Replacing residues in a nanobody against a putative polyhydroxyalkanoate system protein

The target is a putative polyhydroxyalkanoate system protein from Oxalobacteraceae.

Target sequence: MADISITQQHSLSPDAARSAAQKVADKLAGEYGLHCKWEGNVLRFDRSGVEGSLALHERQAALRIKLGFLMSAFASTIEQKVAESMRKVFTGP

Starting nanobody, numbered sequentially along its chain: QLQLVESGGGLVQAGGSMRLSCAASRNINYDIMGWHRQAPGKQRELVAKIFADLTHYADSVKGRFTISRDNTKNTVYLQMNSLKVEDTAVYYCAASVSLDDPPYWGQGTQVTVSS

Structure prediction before any mutation:
Amino acid sequence: MADISITQQHSLSPDAARSAAQKVADKLAGEYGLHCKWEGNVLRFDRSGVEGSLALHERQAALRIKLGFLMSAFASTIEQKVAESMRKVFTGP
Amino acid sequence: QLQLVESGGGLVQAGGSMRLSCAASRNINYDIMGWHRQAPGKQRELVAKIFADLTHYADSVKGRFTISRDNTKNTVYLQMNSLKVEDTAVYYCAASVSLDDPPYWGQGTQVTVSS
Repeated sequence: MADISITQQHSLSPDAARSAAQKVADKLAGEYGLHCKWEGNVLRFDRSGVEGSLALHERQAALRIKLGFLMSAFASTIEQKVAESMRKVFTGP
Repeated sequence: QLQLVESGGGLVQAGGSMRLSCAASRNINYDIMGWHRQAPGKQRELVAKIFADLTHYADSVKGRFTISRDNTKNTVYLQMNSLKVEDTAVYYCAASVSLDDPPYWGQGTQVTVSS
């Protein structure tokens, strides 16, 4: 079992931040077969062996991912890829 | 329900290279695919696994082996370089589709590395 926590600073408007999170969610759903659902300002996602959330705050986005046993071997790679994706999407070019 | 067929094994000299293939009977895009090996008198051990674009390797093969996949052919590959006598084993392809189910296994392919 592994936990991943990433905090990404941003200066996006609420609407822009939500659009950025949606782009991350669409990529995760397509690439990894995740189910995604908004609950307020929190985007929740899951599949067998993966559970997580992306919480939108005024100046930051907070990502938490819990990996089950079968997925935990990928933890460091997942953390690297997700951190880069969040940086690109929330801070832009 | 899911059938896995390995191919590509055989005899190779130490320092050589070999590529194993594992053909799946259905789409494996969201399955955790892997290669395991079992040397005589030893327990089966993980060699590498892949899920989507994510990979993981045993320390003993890191830098020498590369796992990859071709989703259009439902096939997973193991490229083995800089082979050592210690790499001699039967190599098995495995698919893990659910935490609650045992993995699906292929029949295995023999890899023999001679000095």

Every structure and every shift in binding described here comes from prediction, not from measurement.

Variant 1. With Y30R, L54S, S98G and L99M, the nanobody is predicted to bind far worse than the starting design, which stays the running best. Beforehand, its Tyr30 in CDR1 lies against target Tyr32 and Gly33, its Leu54 in CDR2 nestles among target Tyr32, Phe74, Thr77, Ile78 and Lys81, and its Leu99 in CDR3 meets target Leu70, which Ser98 only grazes. The variant cannot be placed reliably on the target. Losing the tyrosine and leucine packing is a plausible cause, but no single replacement can be blamed.

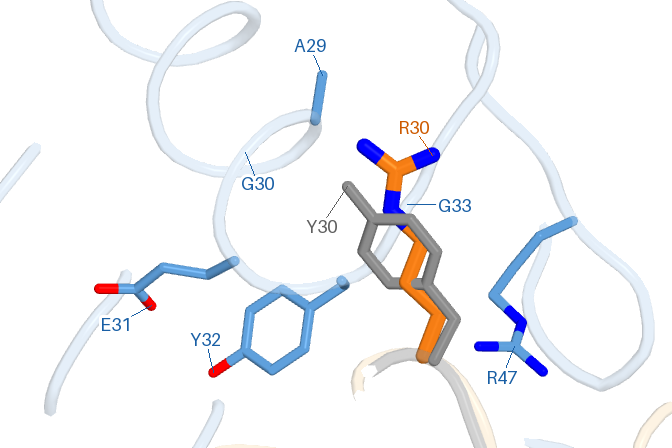
Y30R is shown with the old side chain in gray, the new one in orange, and target Ala29 through Gly33 and Arg47 in blue. The close-ups each come from a single predicted structure, whose polar contacts are dashed; the discussion ignores those that don't recur across predictions.

Variant 2. Y30N alone is predicted to bind worse. Besides its packing, the nanobody's Tyr30 hydrogen-bonds to the backbone of target Gly30, while its own backbone bonds to target Arg47. Asparagine can form hydrogen bonds too, but probably lacks the reach and flat surface to do the same work. Its actual contacts are uncertain, and the tyrosine stays.

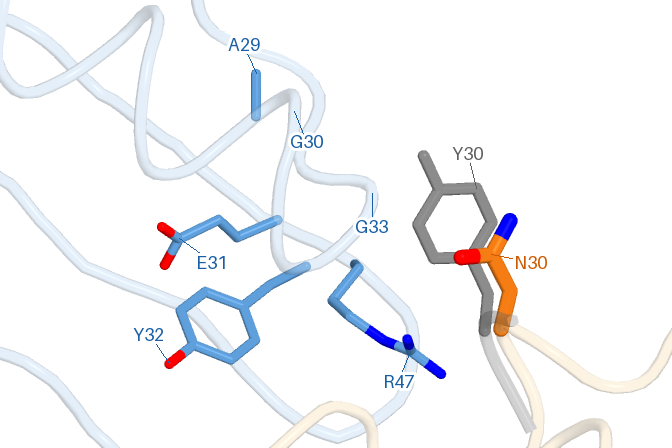
Y30N appears beside target Gly30, Tyr32, Gly33 and Arg47.

Variant 3. Pairing Y30N with F51E gives a nanobody predicted to bind far worse than the running best. Phe51 in CDR2 normally sits among target Tyr32, Arg47, Met71 and Phe74. No dependable complex emerges, but the drop exceeds that of Y30N alone, suggesting that a carboxylate suits this largely nonpolar site poorly, even with an arginine nearby.

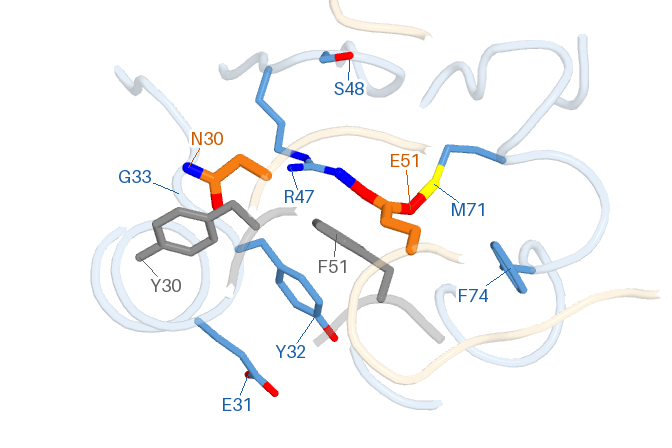
F51E and Y30N are drawn with target Tyr32, Gly33, Arg47, Met71 and Phe74.

Variant 4. The combination I50F, H56N, S96T and S98T is predicted to bind worse, and its position on the target is unresolved. Of the replaced residues, only His56 in CDR2 makes substantial contact, resting on target Ala73 and Phe74. Ile50 merely brushes target Phe74, as the CDR3 serines do target Leu70. Losing the histidine ring may matter, though so may the added bulk elsewhere.

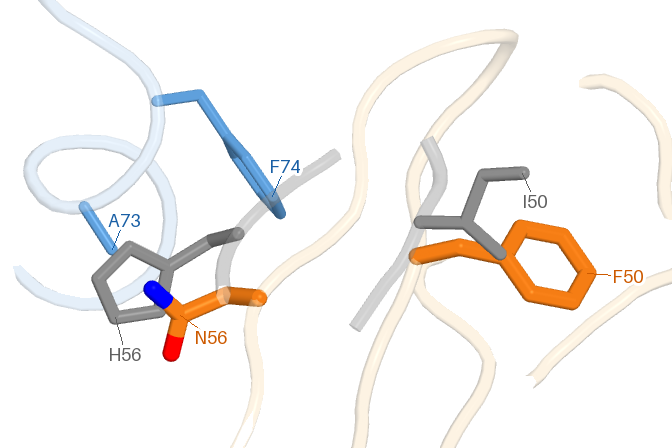
H56N and I50F are shown near target Ala73 and Phe74.

Variant 5. Carrying Y30T, I32W, F51M and S98I, this variant is predicted to bind far worse. It removes the interface rings at nanobody positions 30 and 51, puts a bulky indole where Ile32 in CDR1 fits against target Leu70 and Met71, and enlarges the peripheral Ser98. Lost packing and crowding are both possible, with no trustworthy structure to distinguish them.

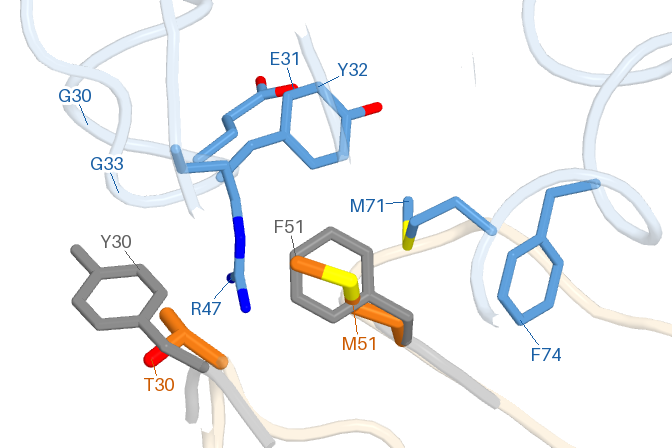
Y30T and F51M, with the variant overlaid on the earlier design's pose, appear beside target Gly30, Tyr32, Arg47, Met71 and Phe74.

Variant 6. Together, Y30F, D53Y, L54F and S96A are predicted to make binding far worse. In the running best, Asp53 in CDR2 forms a salt bridge with target Lys81 and a hydrogen bond with target Tyr32, although it sits near the like-charged target Glu31. The replacements remove that charge, strip the hydroxyls from nanobody positions 30 and 96, and enlarge the closely surrounded Leu54. The new arrangement is unclear, but any relief of repulsion seems to be outweighed.

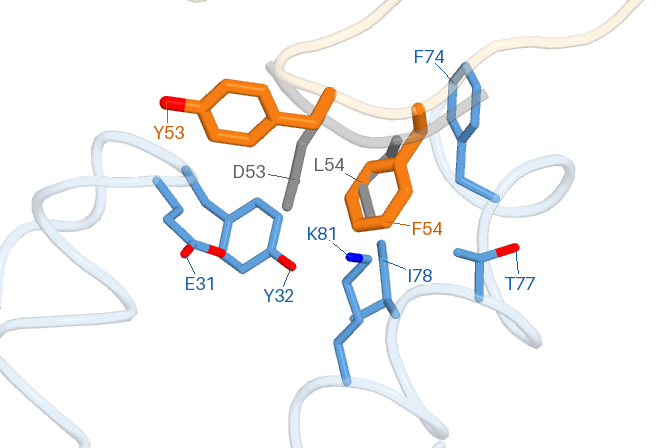
L54F and D53Y are displayed among target Glu31, Tyr32, Phe74, Thr77, Ile78 and Lys81.

Variant 7. L54D by itself is predicted to bind far worse, leaving no credible bound arrangement. The original leucine contacts target Tyr32 and the helical face formed by Phe74, Thr77, Ile78 and Lys81. Aspartate is similarly branched but charged, and burying it there would probably cost more in lost hydration than the lysine could repay.

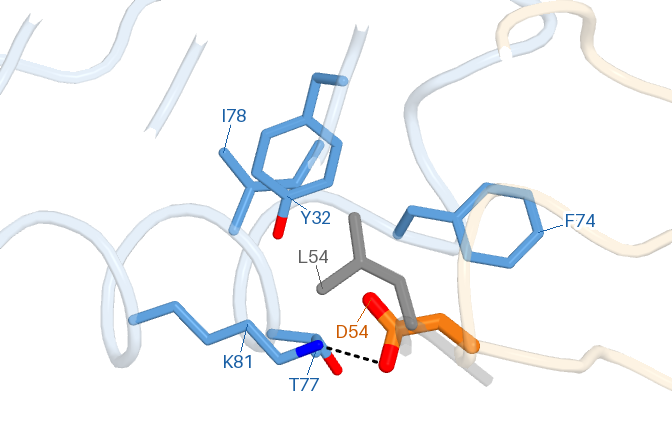
L54D is seen with target Tyr32, Phe74, Thr77, Ile78 and Lys81.

Variant 8. With I50P, the nanobody is predicted to bind far worse and cannot be positioned with certainty. Contacts do not explain this, since Ile50 hardly reaches target Phe74. Proline restricts the backbone and lacks an amide hydrogen, so it may distort the segment that presents the nanobody's Lys49 and Phe51.

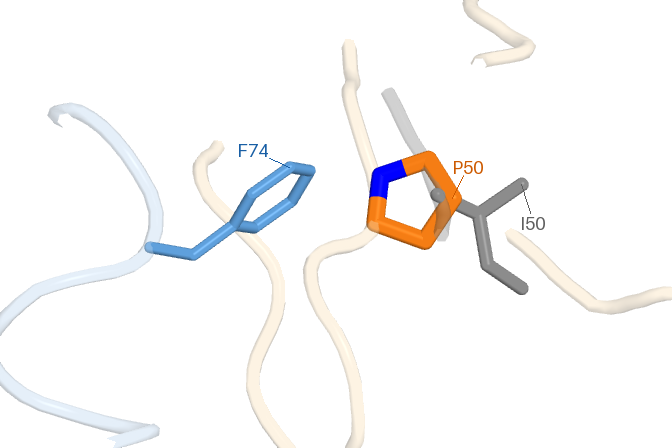
I50P is shown near target Phe74, with the variant superimposed on the earlier design's pose.

Variant 9. The single replacement F51R is predicted to bind far worse. It puts a positive charge where the phenyl ring touches target Arg47, along with Tyr32, Met71 and Phe74. Repulsion and charge burial are reasonable suspects, although the new contacts are undetermined. Taken with variant 3, this suggests that the site disfavors charge of either sign.

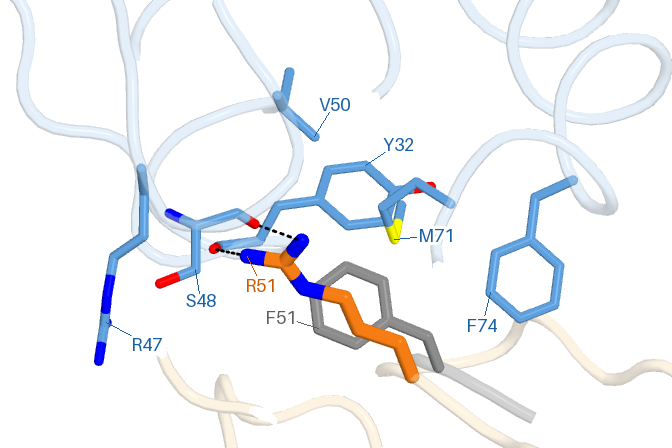
F51R is pictured among target Tyr32, Arg47, Met71 and Phe74.

Variant 10. K49N with F51I is predicted to bind far worse, so the starting design remains the running best. Its Lys49 in CDR2 lies along target Phe74 and hydrogen-bonds to the backbone of target Leu70. Asparagine is probably too short to do both, and isoleucine reshapes the packing at position 51. The complex is poorly defined, and the two effects cannot be separated.

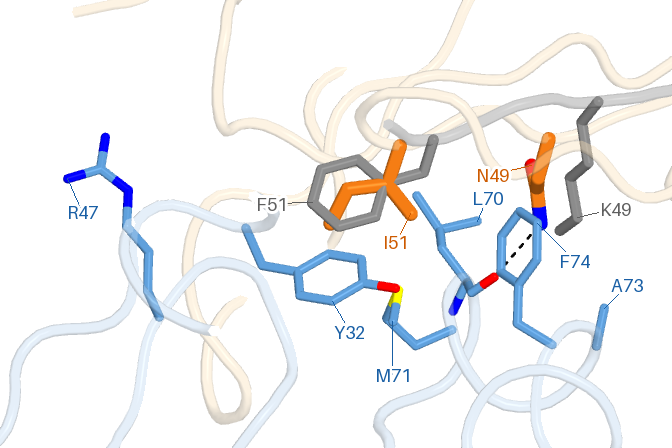
F51I and K49N appear with target Tyr32, Arg47, Leu70, Met71 and Phe74.

Variant 11. I32L is predicted to bind better and becomes the running best. Where isoleucine touches target Leu70 and Met71, leucine touches Leu70 and Phe74. Elsewhere, nanobody Tyr30 gains contact with target Glu31, while nanobody Leu99 reaches target Met71 and hydrogen-bonds through its backbone to target Ser48. Moving the branch point while keeping size and hydrophobicity apparently lets the neighboring loops settle more snugly.

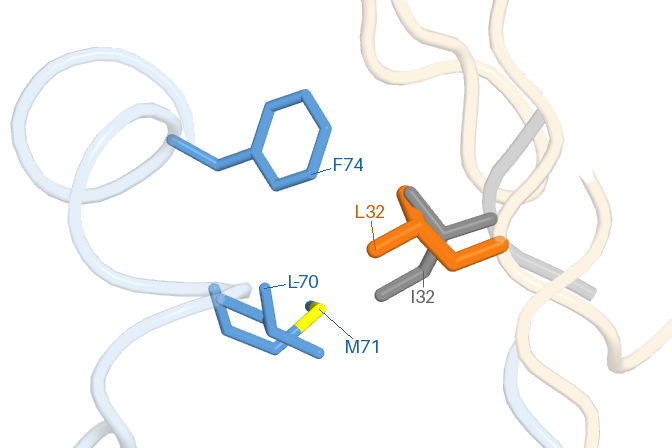
I32L is drawn beside target Leu70, Met71 and Phe74.

Variant 12. Adding Y30K and L32V gives a variant predicted to bind worse than the new running best. Valine still meets target Leu70 and Phe74, but Lys30 only skims target Arg47, giving up the tyrosine's hydrogen bonds and its packing along target Glu31 to Gly33. Nanobody Ser96 gains contact with target Leu70, while Leu99 loses its packing against target Ser48 and Met71. The missing tyrosine looks the likelier cause, in line with variant 2, though valine may contribute.

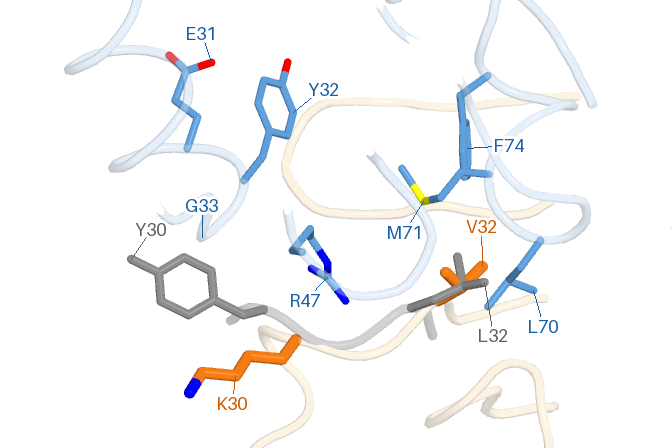
Y30K and L32V are shown with target Glu31, Tyr32, Gly33, Arg47, Leu70 and Phe74.

Variant 13. On its own, F51L is predicted to bind far worse than the running best, and no clear binding geometry is found. Leucine is nonpolar but smaller than the ring that spans target Tyr32, Arg47, Met71 and Phe74. With the surrounding loops as they stand, hydrophobicity alone seems insufficient at this position.

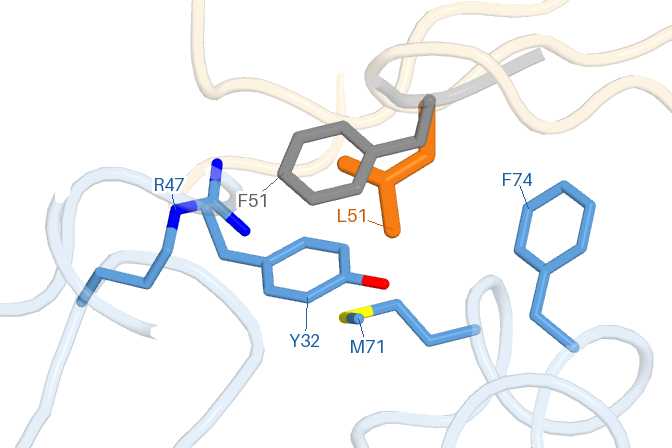
F51L is displayed against target Tyr32, Arg47, Met71 and Phe74.

Variant 14. With D31V and S98D, the nanobody is predicted to bind far better, and both join I32L in the running best. Direct contacts do not explain the gain: position 31 in CDR1 has no lasting target contact before or after, and position 98 in CDR3 only grazes target Ser48. Nearby, however, nanobody Tyr30 now rests against target Gly30, and the backbone of Val97 hydrogen-bonds to target Arg47. Moving a negative charge between loops may alter their shape or their attraction to that arginine, but neither replacement is tested alone.

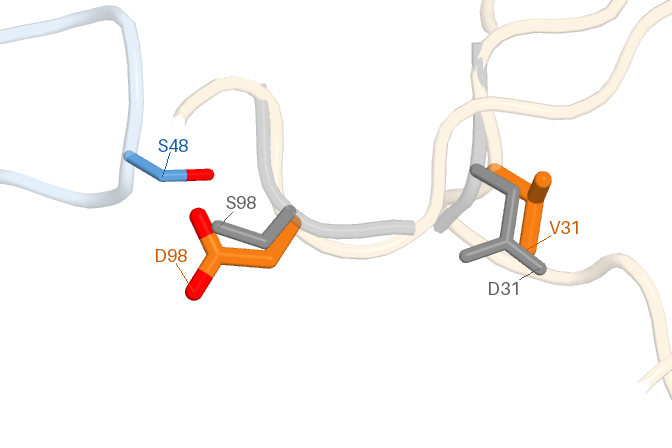
S98D and D31V are pictured with target Ser48.

Variant 15. The pair F51V and A52G is predicted to bind far worse. Val51 keeps target Met71 and Phe74 but no longer reaches Tyr32 or Arg47, and Gly52 loses most of alanine's contact with target Tyr32. The contacts gained in variant 14 vanish, as does that between nanobody Leu32 and target Leu70. A new hydrogen bond from Asp98 to target Ser48 seemingly cannot offset the thinner packing.

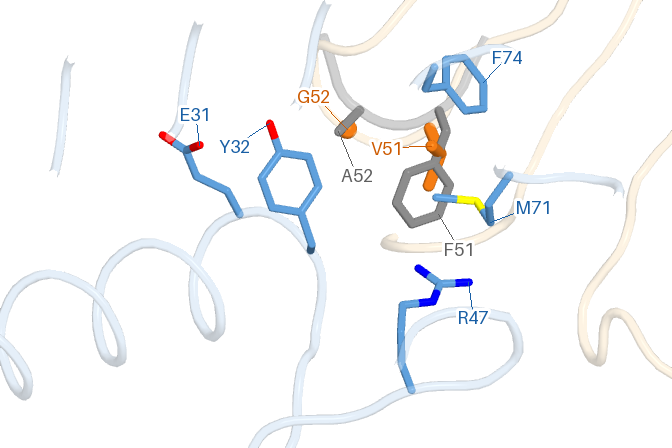
F51V and A52G appear beside target Glu31, Tyr32, Arg47, Met71 and Phe74.

Variant 16. Combining N29R, F51L, A52G and V97P yields a variant predicted to bind better, and all four are carried forward. Arg29 in CDR1 hydrogen-bonds to the backbone of target Gly30, whereas asparagine has no stable contact. Other contacts shrink: Leu51 holds only target Met71 and Phe74, Gly52 scarcely meets target Tyr32, Pro97 cannot donate the backbone bond to target Arg47, and Leu32 leaves target Leu70. The new bond, or a CDR3 stiffened by proline, may compensate, but the credit cannot be assigned. Compared with variant 13, this suggests that the effect of F51L depends on the replacements around it.

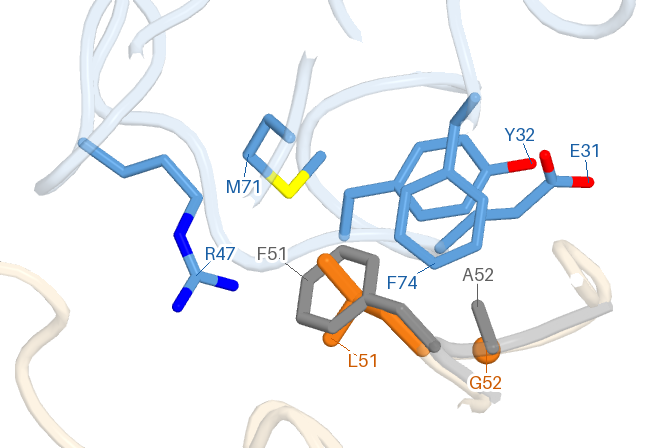
F51L and A52G are drawn with target Glu31, Tyr32, Arg47, Met71 and Phe74.

Variant 17. P97N with L99Q is predicted to bind worse and is not kept. Position 97 stays at the fringe of target Arg47 and Ser48. Gln99 retains the backbone bond to target Ser48 and contact with Leu70, but trades leucine's packing against target Ser48, Gly49 and Met71 for contact with Gly68 and a hydrogen bond to the Phe69 backbone. Nanobody Leu32, Leu51 and Asp98 also gain interactions. Losing leucine's nonpolar fit or proline's rigidity may outweigh these additions.

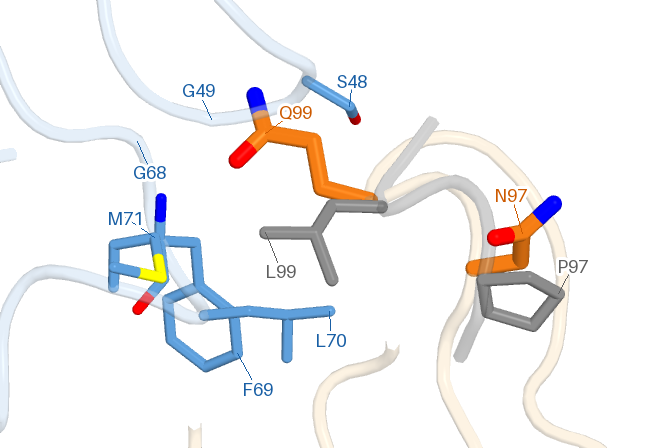
L99Q and P97N are shown among target Ser48, Gly49, Gly68, Phe69, Leu70 and Met71.

Variant 18. After D98Y, the nanobody is predicted to bind worse, so aspartate stays. Either side chain makes only glancing contact with target Ser48, which leaves the difference unexplained. A longer-range benefit from the negative charge would fit both this result and variant 14.

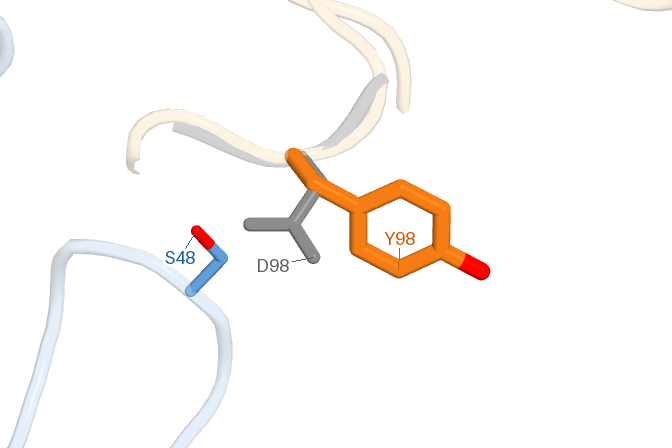
D98Y is seen near target Ser48.

The overall best is variant 16, which carries N29R, D31V, I32L, F51L, A52G, V97P and S98D. It is predicted to bind far better than the starting design, with a confidently modelled interface.

Final sequence: QLQLVESGGGLVQAGGSMRLSCAASRNIRYVLMGWHRQAPGKQRELVAKILGDLTHYADSVKGRFTISRDNTKNTVYLQMNSLKVEDTAVYYCAASPDLDDPPYWGQGTQVTVSS

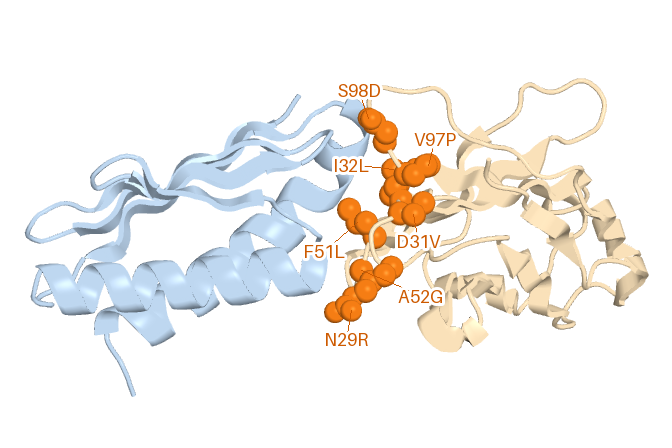
The whole final complex shows the target in pale blue and the nanobody in pale orange, with side chains that differ from the start as orange spheres.

For this target, the predictions favor a binder that covers the helical patch around Leu70, Met71, Phe74 and Ile78 with well-fitted nonpolar side chains. Leucines at nanobody positions 32, 51, 54 and 99 supply these, with Lys49 and His56 also resting on target Phe74. Position 51 is sensitive to context: phenylalanine is preferred except when leucine arrives together with Arg29, Gly52 and Pro97.

Around that core, the predictions favor tyrosine at nanobody position 30, lying along target Gly30 to Gly33. The best design also has long hydrogen-bond donors, Arg29 and Lys49, reaching the target backbone at Gly30 and Leu70, and an acidic Asp53 engaging target Lys81 and Tyr32, although none of these three is tested alone. Val31 and Asp98 are favored as a pair despite little direct contact.

The predictions argue against charge at nanobody positions 51 and 54, proline at 50, tyrosine at 98 and the loss of Tyr30. They also caution against judging by added hydrogen bonds, since variants that gain one while giving up nonpolar packing can still be predicted to bind worse.